A phenylalanine on a beta strand is the landmark of this binding site on translation initiation factor 1 from Marseillevirus LCMAC202. Neighbouring strands, loops and a lysine-bearing helix complete the surface, and the binder is a 119-residue nanobody. The effect of every mutation comes from calculations on modelled interfaces, and neither the structures nor the outcomes are experimental measurements.

Target sequence, which may be one domain of the protein: MNTLNFTAKNPFNPVNIDEDDQKTYKLHLHVQQRNARQRITTLTGLPNTYDFKTLLKDIKKRYCCSGFVADDLKATDNRFNKLLQFTGDQRNSIAKYLVAQKVAEQKDITIHGY

Starting nanobody: QVQLQESGGGLVQAGGSLRLSCAASGITSDRYNLAWYRQTPGKQRERIAIIGVIGDTEYVDSVKGRFTISRDDAKNTMYLQMNSLIPEDTAVYYCNLILYIDESSEDFWGRGTQVTVSS

Co-folded model of the target and the binder:
Amino acid sequence: MNTLNFTAKNPFNPVNIDEDDQKTYKLHLHVQQRNARQRITTLTGLPNTYDFKTLLKDIKKRYCCSGFVADDLKATDNRFNKLLQFTGDQRNSIAKYLVAQKVAEQKDITIHGY
Amino acid sequence: QVQLQESGGGLVQAGGSLRLSCAASGITSDRYNLAWYRQTPGKQRERIAIIGVIGDTEYVDSVKGRFTISRDDAKNTMYLQMNSLIPEDTAVYYCNLILYIDESSEDFWGRGTQVTVSS
Repeated sequence: MNTLNFTAKNPFNPVNIDEDDQKTYKLHLHVQQRNARQRITTLTGLPNTYDFKTLLKDIKKRYCCSGFVADDLKATDNRFNKLLQFTGDQRNSIAKYLVAQKVAEQKDITIHGY
Repeated sequence: QVQLQESGGGLVQAGGSLRLSCAASGITSDRYNLAWYRQTPGKQRERIAIIGVIGDTEYVDSVKGRFTISRDDAKNTMYLQMNSLIPEDTAVYYCNLILYIDESSEDFWGRGTQVTVSS
């Protein structure tokens, strides 16, 4: 009676996956000034096989921004060679979304400053 | 509908300079990467310089410090400034545009421009 076996469901993973076996990602959010009035947010660390179509659509709707998937020129690992870019400083909004949707845990998301 | 046209190639003496241009037409967004490739006979086309959607650049070692890639988004034009040219730089130079559309991308290529560096 010492332990409870608890299985958490993740909408991006099958329901039969144990939480200890669940794959996690190390994600990075950067902001950059594009011009005097425009900032952009870059998200890296998702695998290149991720369902970017669904992710983009949901983020764009929730935060009234635009976005796209591009090649990450700085990537050294071909499995993680994509980035997502969004209009505005969406770092905190996207981090909250990713945790709420169980894409990642807060400890696995790094929010970079200017 | 995207079309790329290179210009500025030609014959130049070793130690000289050339500026290549790549004009893009039919572009409907600024969400693209631009690259220069070159090809010598019998070899595969190689990317030598790339400039990304946020202005970040990468060069192969053989041209680093001598070549500079840039973009002018108001004119939808990319440039390659080629300084300190050597005979080994002789090749056909191609411009490449990767257009990003949501989660997808499309590649576009120019027809190429010959650069010949004489000793």

Residues are numbered sequentially along each chain, not by an antibody scheme. That phenylalanine is the target's Phe68, and all three binding loops initially reach it, through Arg31 in CDR1, Val53 in CDR2 and Tyr100 in CDR3. Each candidate adds one mutation to the baseline, the best design so far, and is compared with it.

## Candidate 1: Tyr100Asp

With Tyr100Asp in CDR3, predicted affinity falls sharply. The tyrosine lies against the target's Phe68, Ala70 and Asp71, and hydrogen bonds to both the side chain and the backbone of Asp71. The mutant cannot be placed reliably on the target, so its contacts are unknown. Aspartate probably offers too little surface to replace the ring, and it would bring a negative charge near Asp71. The baseline keeps its tyrosine.

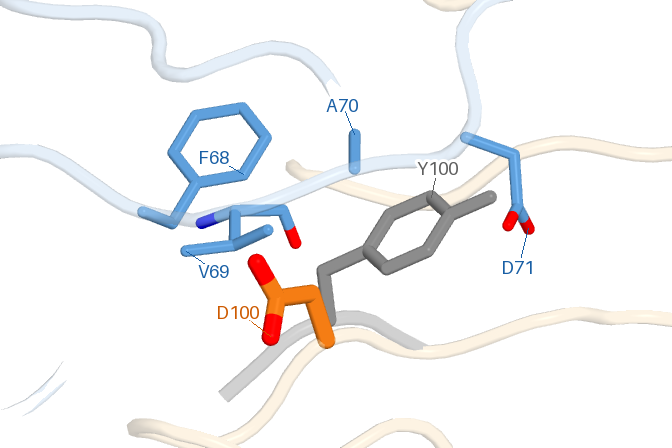
Tyr100Asp overlaid on the baseline pose near target residues Phe68, Val69, Ala70 and Asp71, with the old side chain gray, the new one orange and the target's residues blue. Only one of the repeated predictions is pictured each time, with dashes for its possible hydrogen bonds; only those that persist from model to model count as bonds in the text.

## Candidate 2: Asp102Gly

Asp102Gly, also in CDR3, causes a large fall in predicted affinity. The aspartate forms a salt bridge with Lys60 on the target's helix, while its backbone hydrogen bonds to the backbone of target Val69. No dependable binding mode emerges for the mutant. Glycine could in principle keep the backbone bond, but it has no charge to offer the lysine and may loosen the loop. The mutation is dropped.

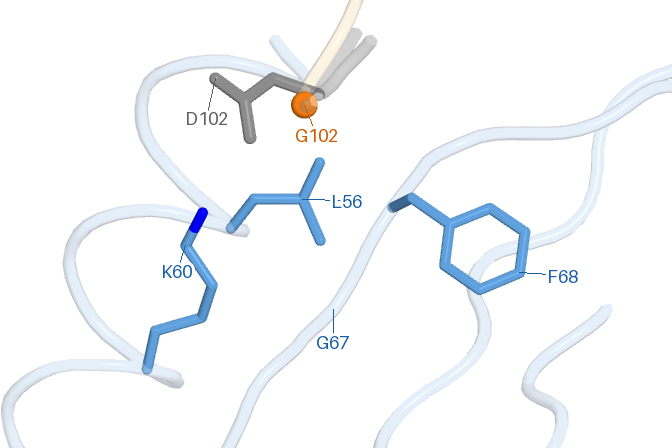
Asp102Gly, shown with the target's Leu56, Lys60, Gly67 and Phe68.

## Candidate 3: Arg31Ile

The CDR1 mutation Arg31Ile makes predicted affinity fall steeply. Arginine rests against the target's Phe68 and hydrogen bonds to Ser66 and the backbone of Gly67. An isoleucine side chain cannot make those bonds, and it branches right beside the backbone, which can constrain a loop. The model leaves the mutant's position uncertain, so this candidate alone cannot tell which difference matters. Arg31 stays.

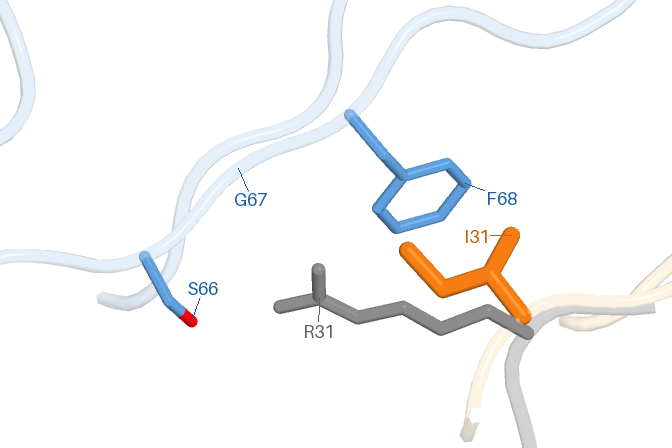
Arg31Ile laid onto the baseline pose beside Ser66, Gly67 and Phe68 of the target.

## Candidate 4: Asp102His

Predicted affinity falls a long way with Asp102His. In place of the small anion that pairs with target Lys60, CDR3 now carries a bulkier, mostly neutral ring. The complex is too uncertain to show whether the backbone bond to target Val69 survives. Lost charge would explain both this result and the glycine one, though crowding could contribute here. The baseline is unchanged.

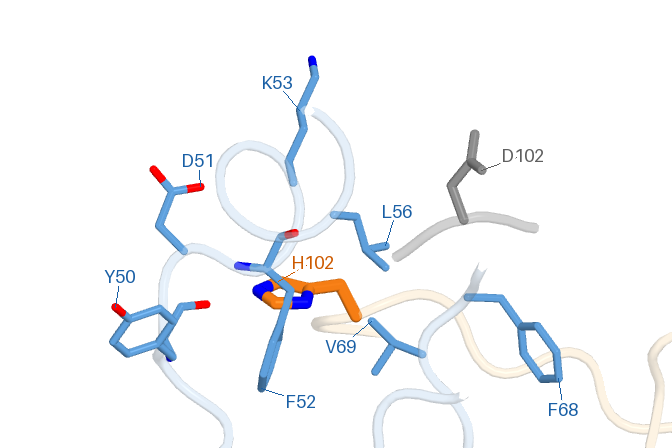
Asp102His superimposed on the baseline pose, with target residues including Phe52, Lys53, Leu56, Phe68 and Val69.

## Candidate 5: Asp102Asn

Asp102Asn also brings a large fall in predicted affinity, again without a trustworthy model of the complex. This is the most informative substitution of the three, because asparagine nearly matches aspartate in size and shape and can still form hydrogen bonds. What it lacks is the negative charge. The salt bridge to target Lys60 is therefore the likeliest reason that the position is so sensitive, and Asp102 is retained.

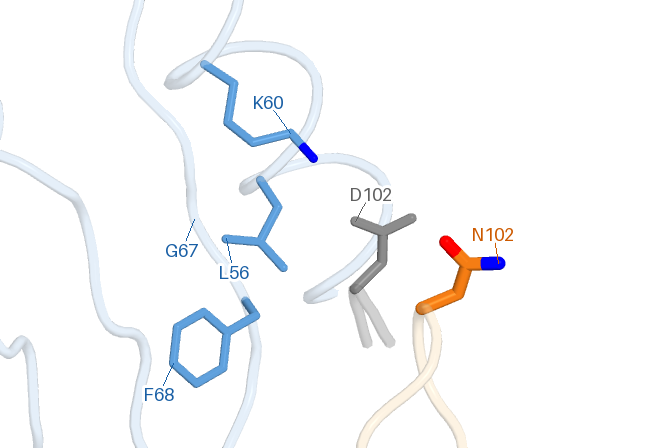
Asp102Asn near Leu56, Lys60, Gly67 and Phe68 on the target.

## Candidate 6: Arg31Leu

Arg31Leu leaves predicted affinity about level. Leucine keeps the contact with target Phe68 but gives up the hydrogen bonds to Ser66 and Gly67. Elsewhere, the binder's Asp30 and Val53 settle against target Arg34, with Asp30 adding a backbone hydrogen bond, while Tyr100 loses its contacts with target Asp71.

These gains and losses may offset one another. Since leucine does without the arginine's hydrogen bonds, the isoleucine result more plausibly reflects shape, such as branching next to the backbone. With no clear gain, the baseline keeps Arg31.

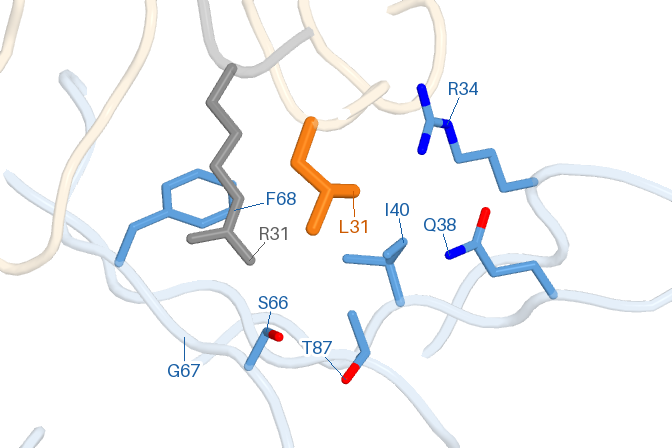
Arg31Leu among target residues that include Arg34, Ser66, Gly67 and Phe68.

## Candidate 7: Ile54Leu

Predicted affinity rises with Ile54Leu in CDR2. The isoleucine sits against the target's Gln32, whereas leucine only grazes Gln32, Ile40, Thr42, Leu83 and Gln85. Moving the branch one carbon outward may let the same hydrophobic bulk fit this patch of sheet more comfortably. The new contacts are light, however, and do not clearly account for the gain. Leu54 enters the baseline.

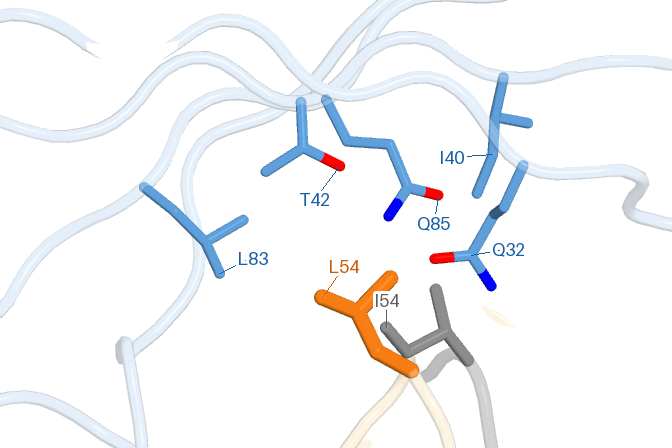
Ile54Leu with the target's Gln32, Ile40, Thr42, Leu83 and Gln85.

## Candidate 8: Tyr100His

Tyr100His sends predicted affinity far below that of the new baseline. There the tyrosine still covers the target's Phe68, Ala70 and Asp71 and hydrogen bonds to Asp71, but the histidine mutant has no well-defined placement. Histidine is aromatic and can donate a hydrogen bond, yet it is shorter and more polar. It probably cannot both cover the strand and reach Asp71, and it is not adopted.

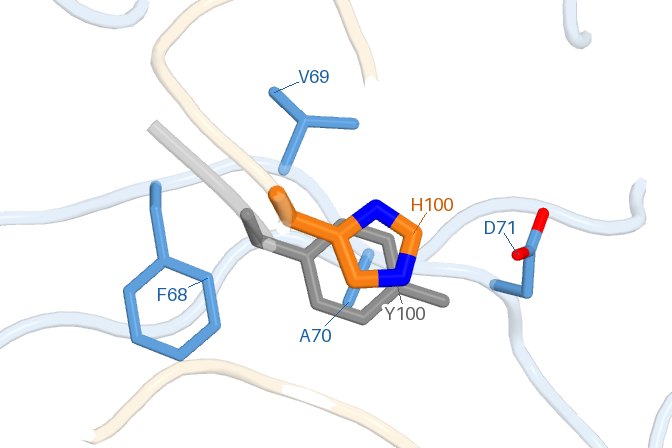
Tyr100His overlaid on the baseline pose along target residues Phe68, Val69, Ala70 and Asp71.

## Candidate 9: Asp102Gly

Asp102Gly is now made alongside Leu54, and predicted affinity again falls heavily. The baseline has the same salt bridge to target Lys60 and backbone bond to Val69 as before, and the mutant again lacks a credible binding mode. The gain in CDR2 does not appear to make up for removing this charge from CDR3. The aspartate remains.

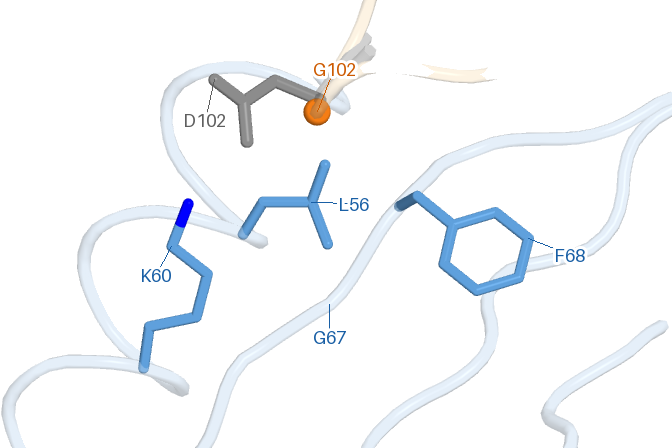
Asp102Gly in the Leu54 design, with target residues Leu56, Lys60, Gly67 and Phe68.

## Candidate 10: Asp30Tyr

For Asp30Tyr in CDR1, the fall in predicted affinity is large. The aspartate makes a salt bridge with the target's Arg34. Tyrosine can stack against arginine in some settings, but here the calculation gives no reliable arrangement of the two proteins. The mutation removes a charge and adds a large ring at once, so it cannot separate those effects. It is set aside.

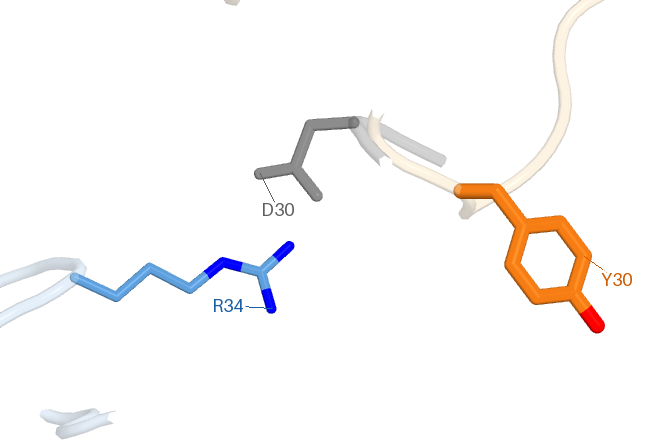
Asp30Tyr laid onto the baseline pose next to the target's Arg34.

## Candidate 11: Glu103Asp

Shortening a CDR3 acid with Glu103Asp makes little difference to predicted affinity. Both side chains lie against Lys53 on the target's helix, and neither forms a salt bridge with it in the model. The position seems to tolerate a change in length when the negative charge is preserved. The baseline continues with Glu103.

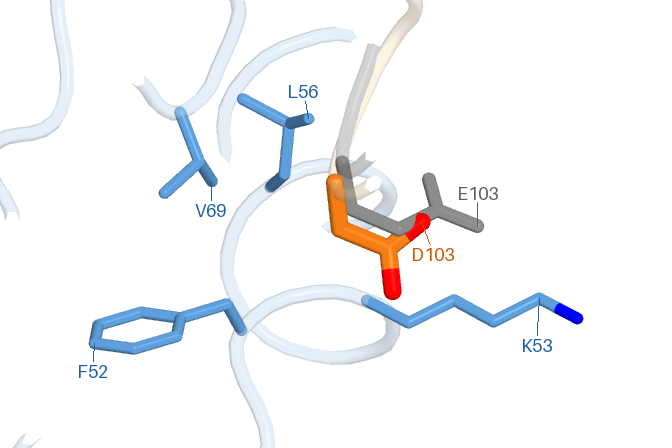
Glu103Asp beside Phe52, Lys53, Leu56 and Val69 of the target.

## Candidate 12: Val53Asn

Val53Asn in CDR2 produces a rise in predicted affinity. In the current baseline, valine only brushes the target's Phe68, Ala70 and Gln85. Asparagine makes a hydrogen bond to Gln85, and the neighbouring binder residue Leu54 now rests against that glutamine too. A loosely fitting hydrophobic group has given way to an amide with a polar partner, which probably explains the gain. Asn53 joins Leu54 in the baseline.

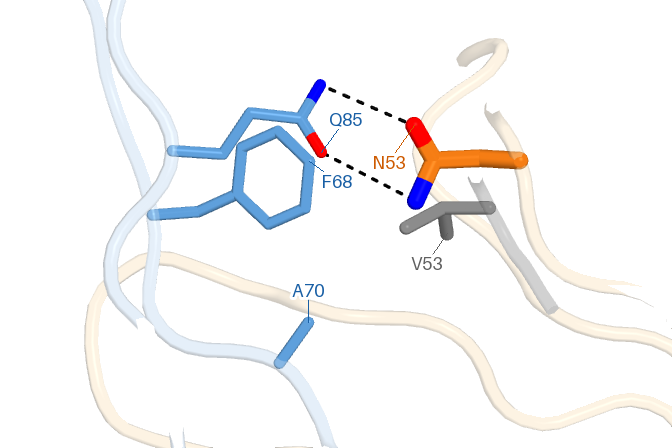
Val53Asn with target residues Phe68, Ala70 and Gln85.

## Candidate 13: Glu103Arg

Reversing the charge with Glu103Arg makes predicted affinity fall sharply. Glutamate lies against the target's Phe52 and Lys53 in this baseline. Arginine touches Lys53 and Val69, putting its positive charge close to the lysine's. Repulsion is the likely cause, in keeping with the tolerance for aspartate. Charge can thus matter even where there is no salt bridge to lose. Glu103 is kept.

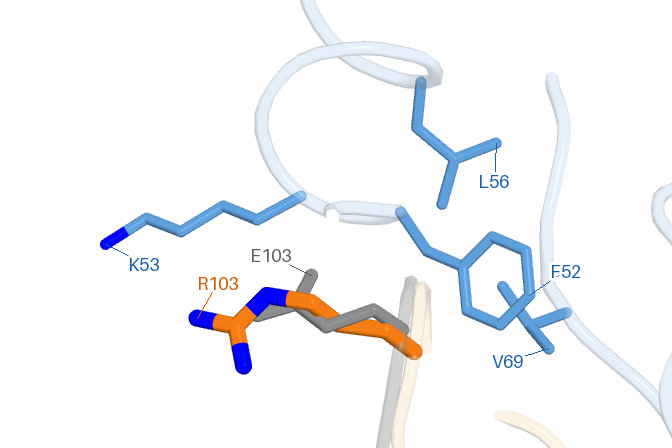
Glu103Arg near the target's Phe52, Lys53, Leu56 and Val69.

## Candidate 14: Thr57Ile

Predicted affinity is essentially unchanged by Thr57Ile. This CDR2 threonine makes only a glancing contact with target Lys74, and isoleucine has no consistent contact with the target at all. Extra hydrophobic surface presumably earns nothing when there is no partner to bury it against. The baseline retains Thr57.

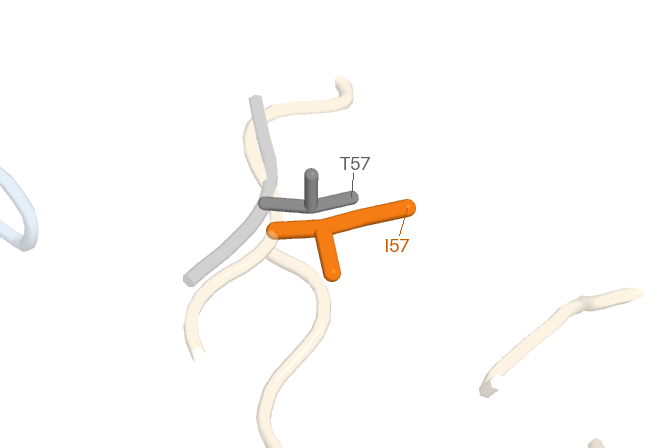
Thr57Ile, with no target residue close enough to be drawn.

## Candidate 15: Asp56Glu

With Asp56Glu in CDR2, predicted affinity rises. Both acids rest against Leu73 in a target loop, and the only other change in contacts is that the binder's Glu103 loses touch with target Phe52. The contacts therefore do not explain the gain. Glutamate's extra methylene might fit the leucine better, but no new salt bridge appears, despite the nearby target Lys74. Glu56 is carried forward with Asn53 and Leu54.

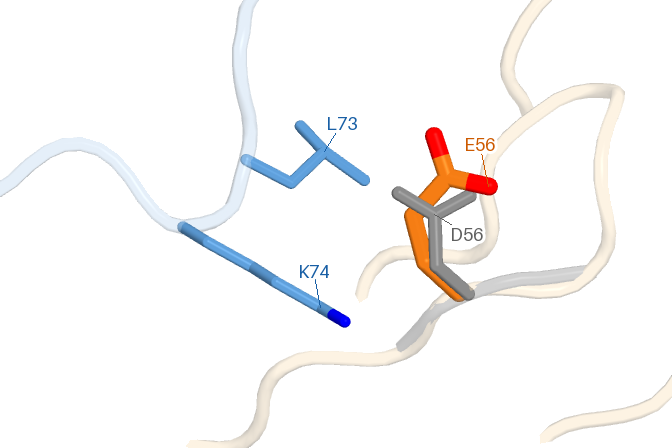
Asp56Glu alongside Leu73 and Lys74 of the target.

## Candidate 16: Asp30Thr

Asp30Thr holds predicted affinity roughly steady. The salt bridge to target Arg34 shrinks to a faint contact, and the binder's Arg31 loses its hydrogen bond to the backbone of target Gly67. In CDR3, Glu103 regains contact with target Phe52.

This salt bridge appears dispensable, unlike the one to Lys60. The large loss with tyrosine at position 30 is then more likely a matter of bulk than of missing charge. Threonine offers no clear advantage, so Asp30 stays.

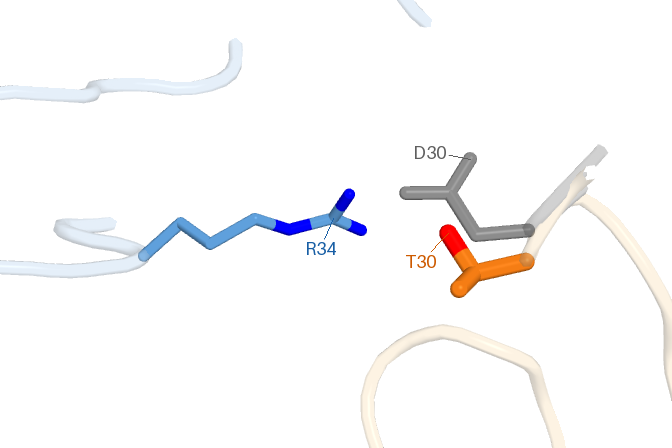
Asp30Thr facing the target's Arg34.

## Candidate 17: Arg31Asn

Arg31Asn has no clear effect on predicted affinity. Like leucine, asparagine stays against target Phe68 while losing the hydrogen bonds to Ser66 and Gly67. The binder's Asp30 also loses its salt bridge to target Arg34, which instead hydrogen bonds to the binder's Asn53.

Charged, hydrophobic and neutral polar residues all serve at position 31. Each touches Phe68 and, unlike isoleucine, is unbranched at its first side-chain carbon, which supports an explanation based on shape. The baseline keeps its arginine.

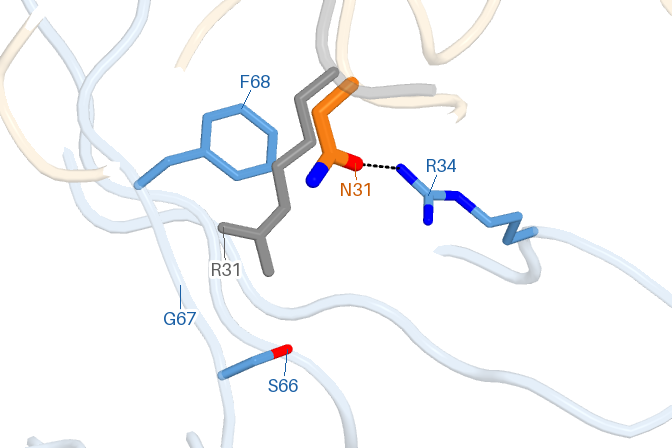
Arg31Asn with Arg34, Ser66, Gly67 and Phe68 of the target.

## Candidate 18: Tyr100Met

A large fall in predicted affinity follows Tyr100Met. Methionine still lies against the target's Phe68 and Ala70, but it loses contact with Asp71, including the hydrogen bonds to its side chain and backbone. Hydrophobic contact alone seems insufficient. Taken with aspartate and histidine, this suggests that the position needs tyrosine's combination of a broad ring and a far-reaching hydroxyl. The leucine at position 31 did tolerate losing the Asp71 bonds, with the ring in place and new contacts elsewhere, so those bonds may not be the whole explanation. Tyr100 is retained.

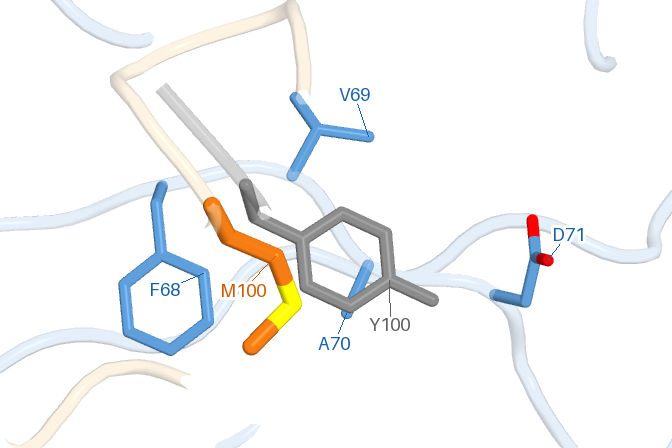
Tyr100Met against target residues Phe68, Val69, Ala70 and Asp71.

## Candidate 19: Gly52Tyr

Gly52Tyr in CDR2 results in a steep fall in predicted affinity. The glycine is just within reach of target Leu73, and the tyrosine mutant cannot be positioned with any certainty. There may be no room for a ring here, or the loop may need a backbone shape that glycine adopts more easily. The mutation is not kept.

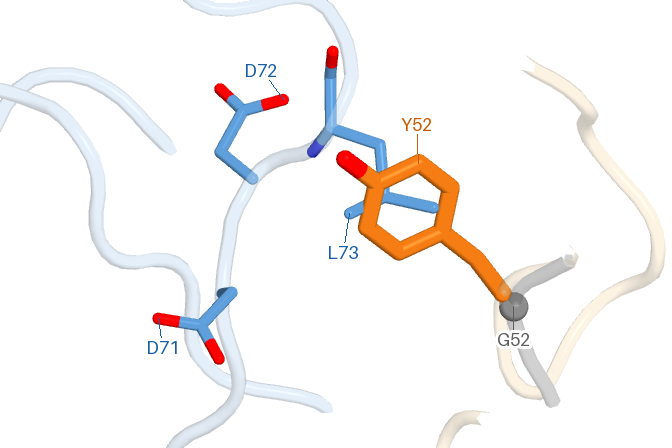
Gly52Tyr superimposed on the baseline pose near the target's Asp71, Asp72 and Leu73.

## The resulting design

The best design is candidate 15, which combines Val53Asn, Ile54Leu and Asp56Glu, all in CDR2.

Its sequence is: QVQLQESGGGLVQAGGSLRLSCAASGITSDRYNLAWYRQTPGKQRERIAIIGNLGETEYVDSVKGRFTISRDDAKNTMYLQMNSLIPEDTAVYYCNLILYIDESSEDFWGRGTQVTVSS

Its predicted affinity is far higher than that of the starting nanobody, and its interface is modelled with confidence. Asn53 hydrogen bonds to the target's Gln85, while Leu54 lies against Gln32, Ile40 and Gln85 and makes a backbone hydrogen bond to Gln32. The binder's Ile50, Glu56 and Glu58 gather around target Leu73. CDR1 and CDR3 keep their original sequences and nearly all their original contacts.

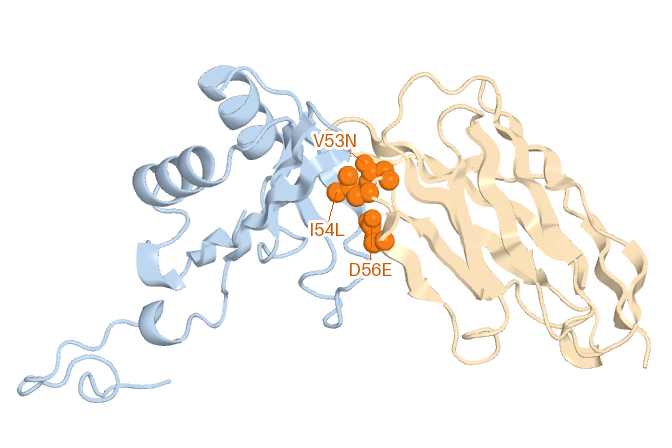
The final complex, with the target pale blue, the binder pale orange and the side chains that differ from the start shown as orange spheres.

## What this target wants from a binder

The predictions favor an interface anchored by CDR3. Binder position 100 calls for tyrosine, covering the target's Phe68 and Ala70 and reaching Asp71. Position 102 calls for aspartate, paired with target Lys60 and bonded through its backbone to Val69. Every replacement tried at either position is costly, even the close match of asparagine for aspartate. At position 103, either acid suits target Lys53, and a positive charge is best avoided.

In CDR2, the models favor small refinements: an amide at position 53 for target Gln85, leucine at 54 against the sheet around Gln32 and Ile40, and glutamate at 56 beside Leu73. They favor keeping glycine at 52 over a large ring, and show no benefit from added hydrophobicity at 57.

CDR1 appears more sensitive to shape than to charge. Position 30 accepts aspartate or threonine near target Arg34, but not bulky tyrosine. At position 31, the predictions favor a side chain that can rest on target Phe68, as arginine, leucine and asparagine do, and disfavor the beta-branched isoleucine.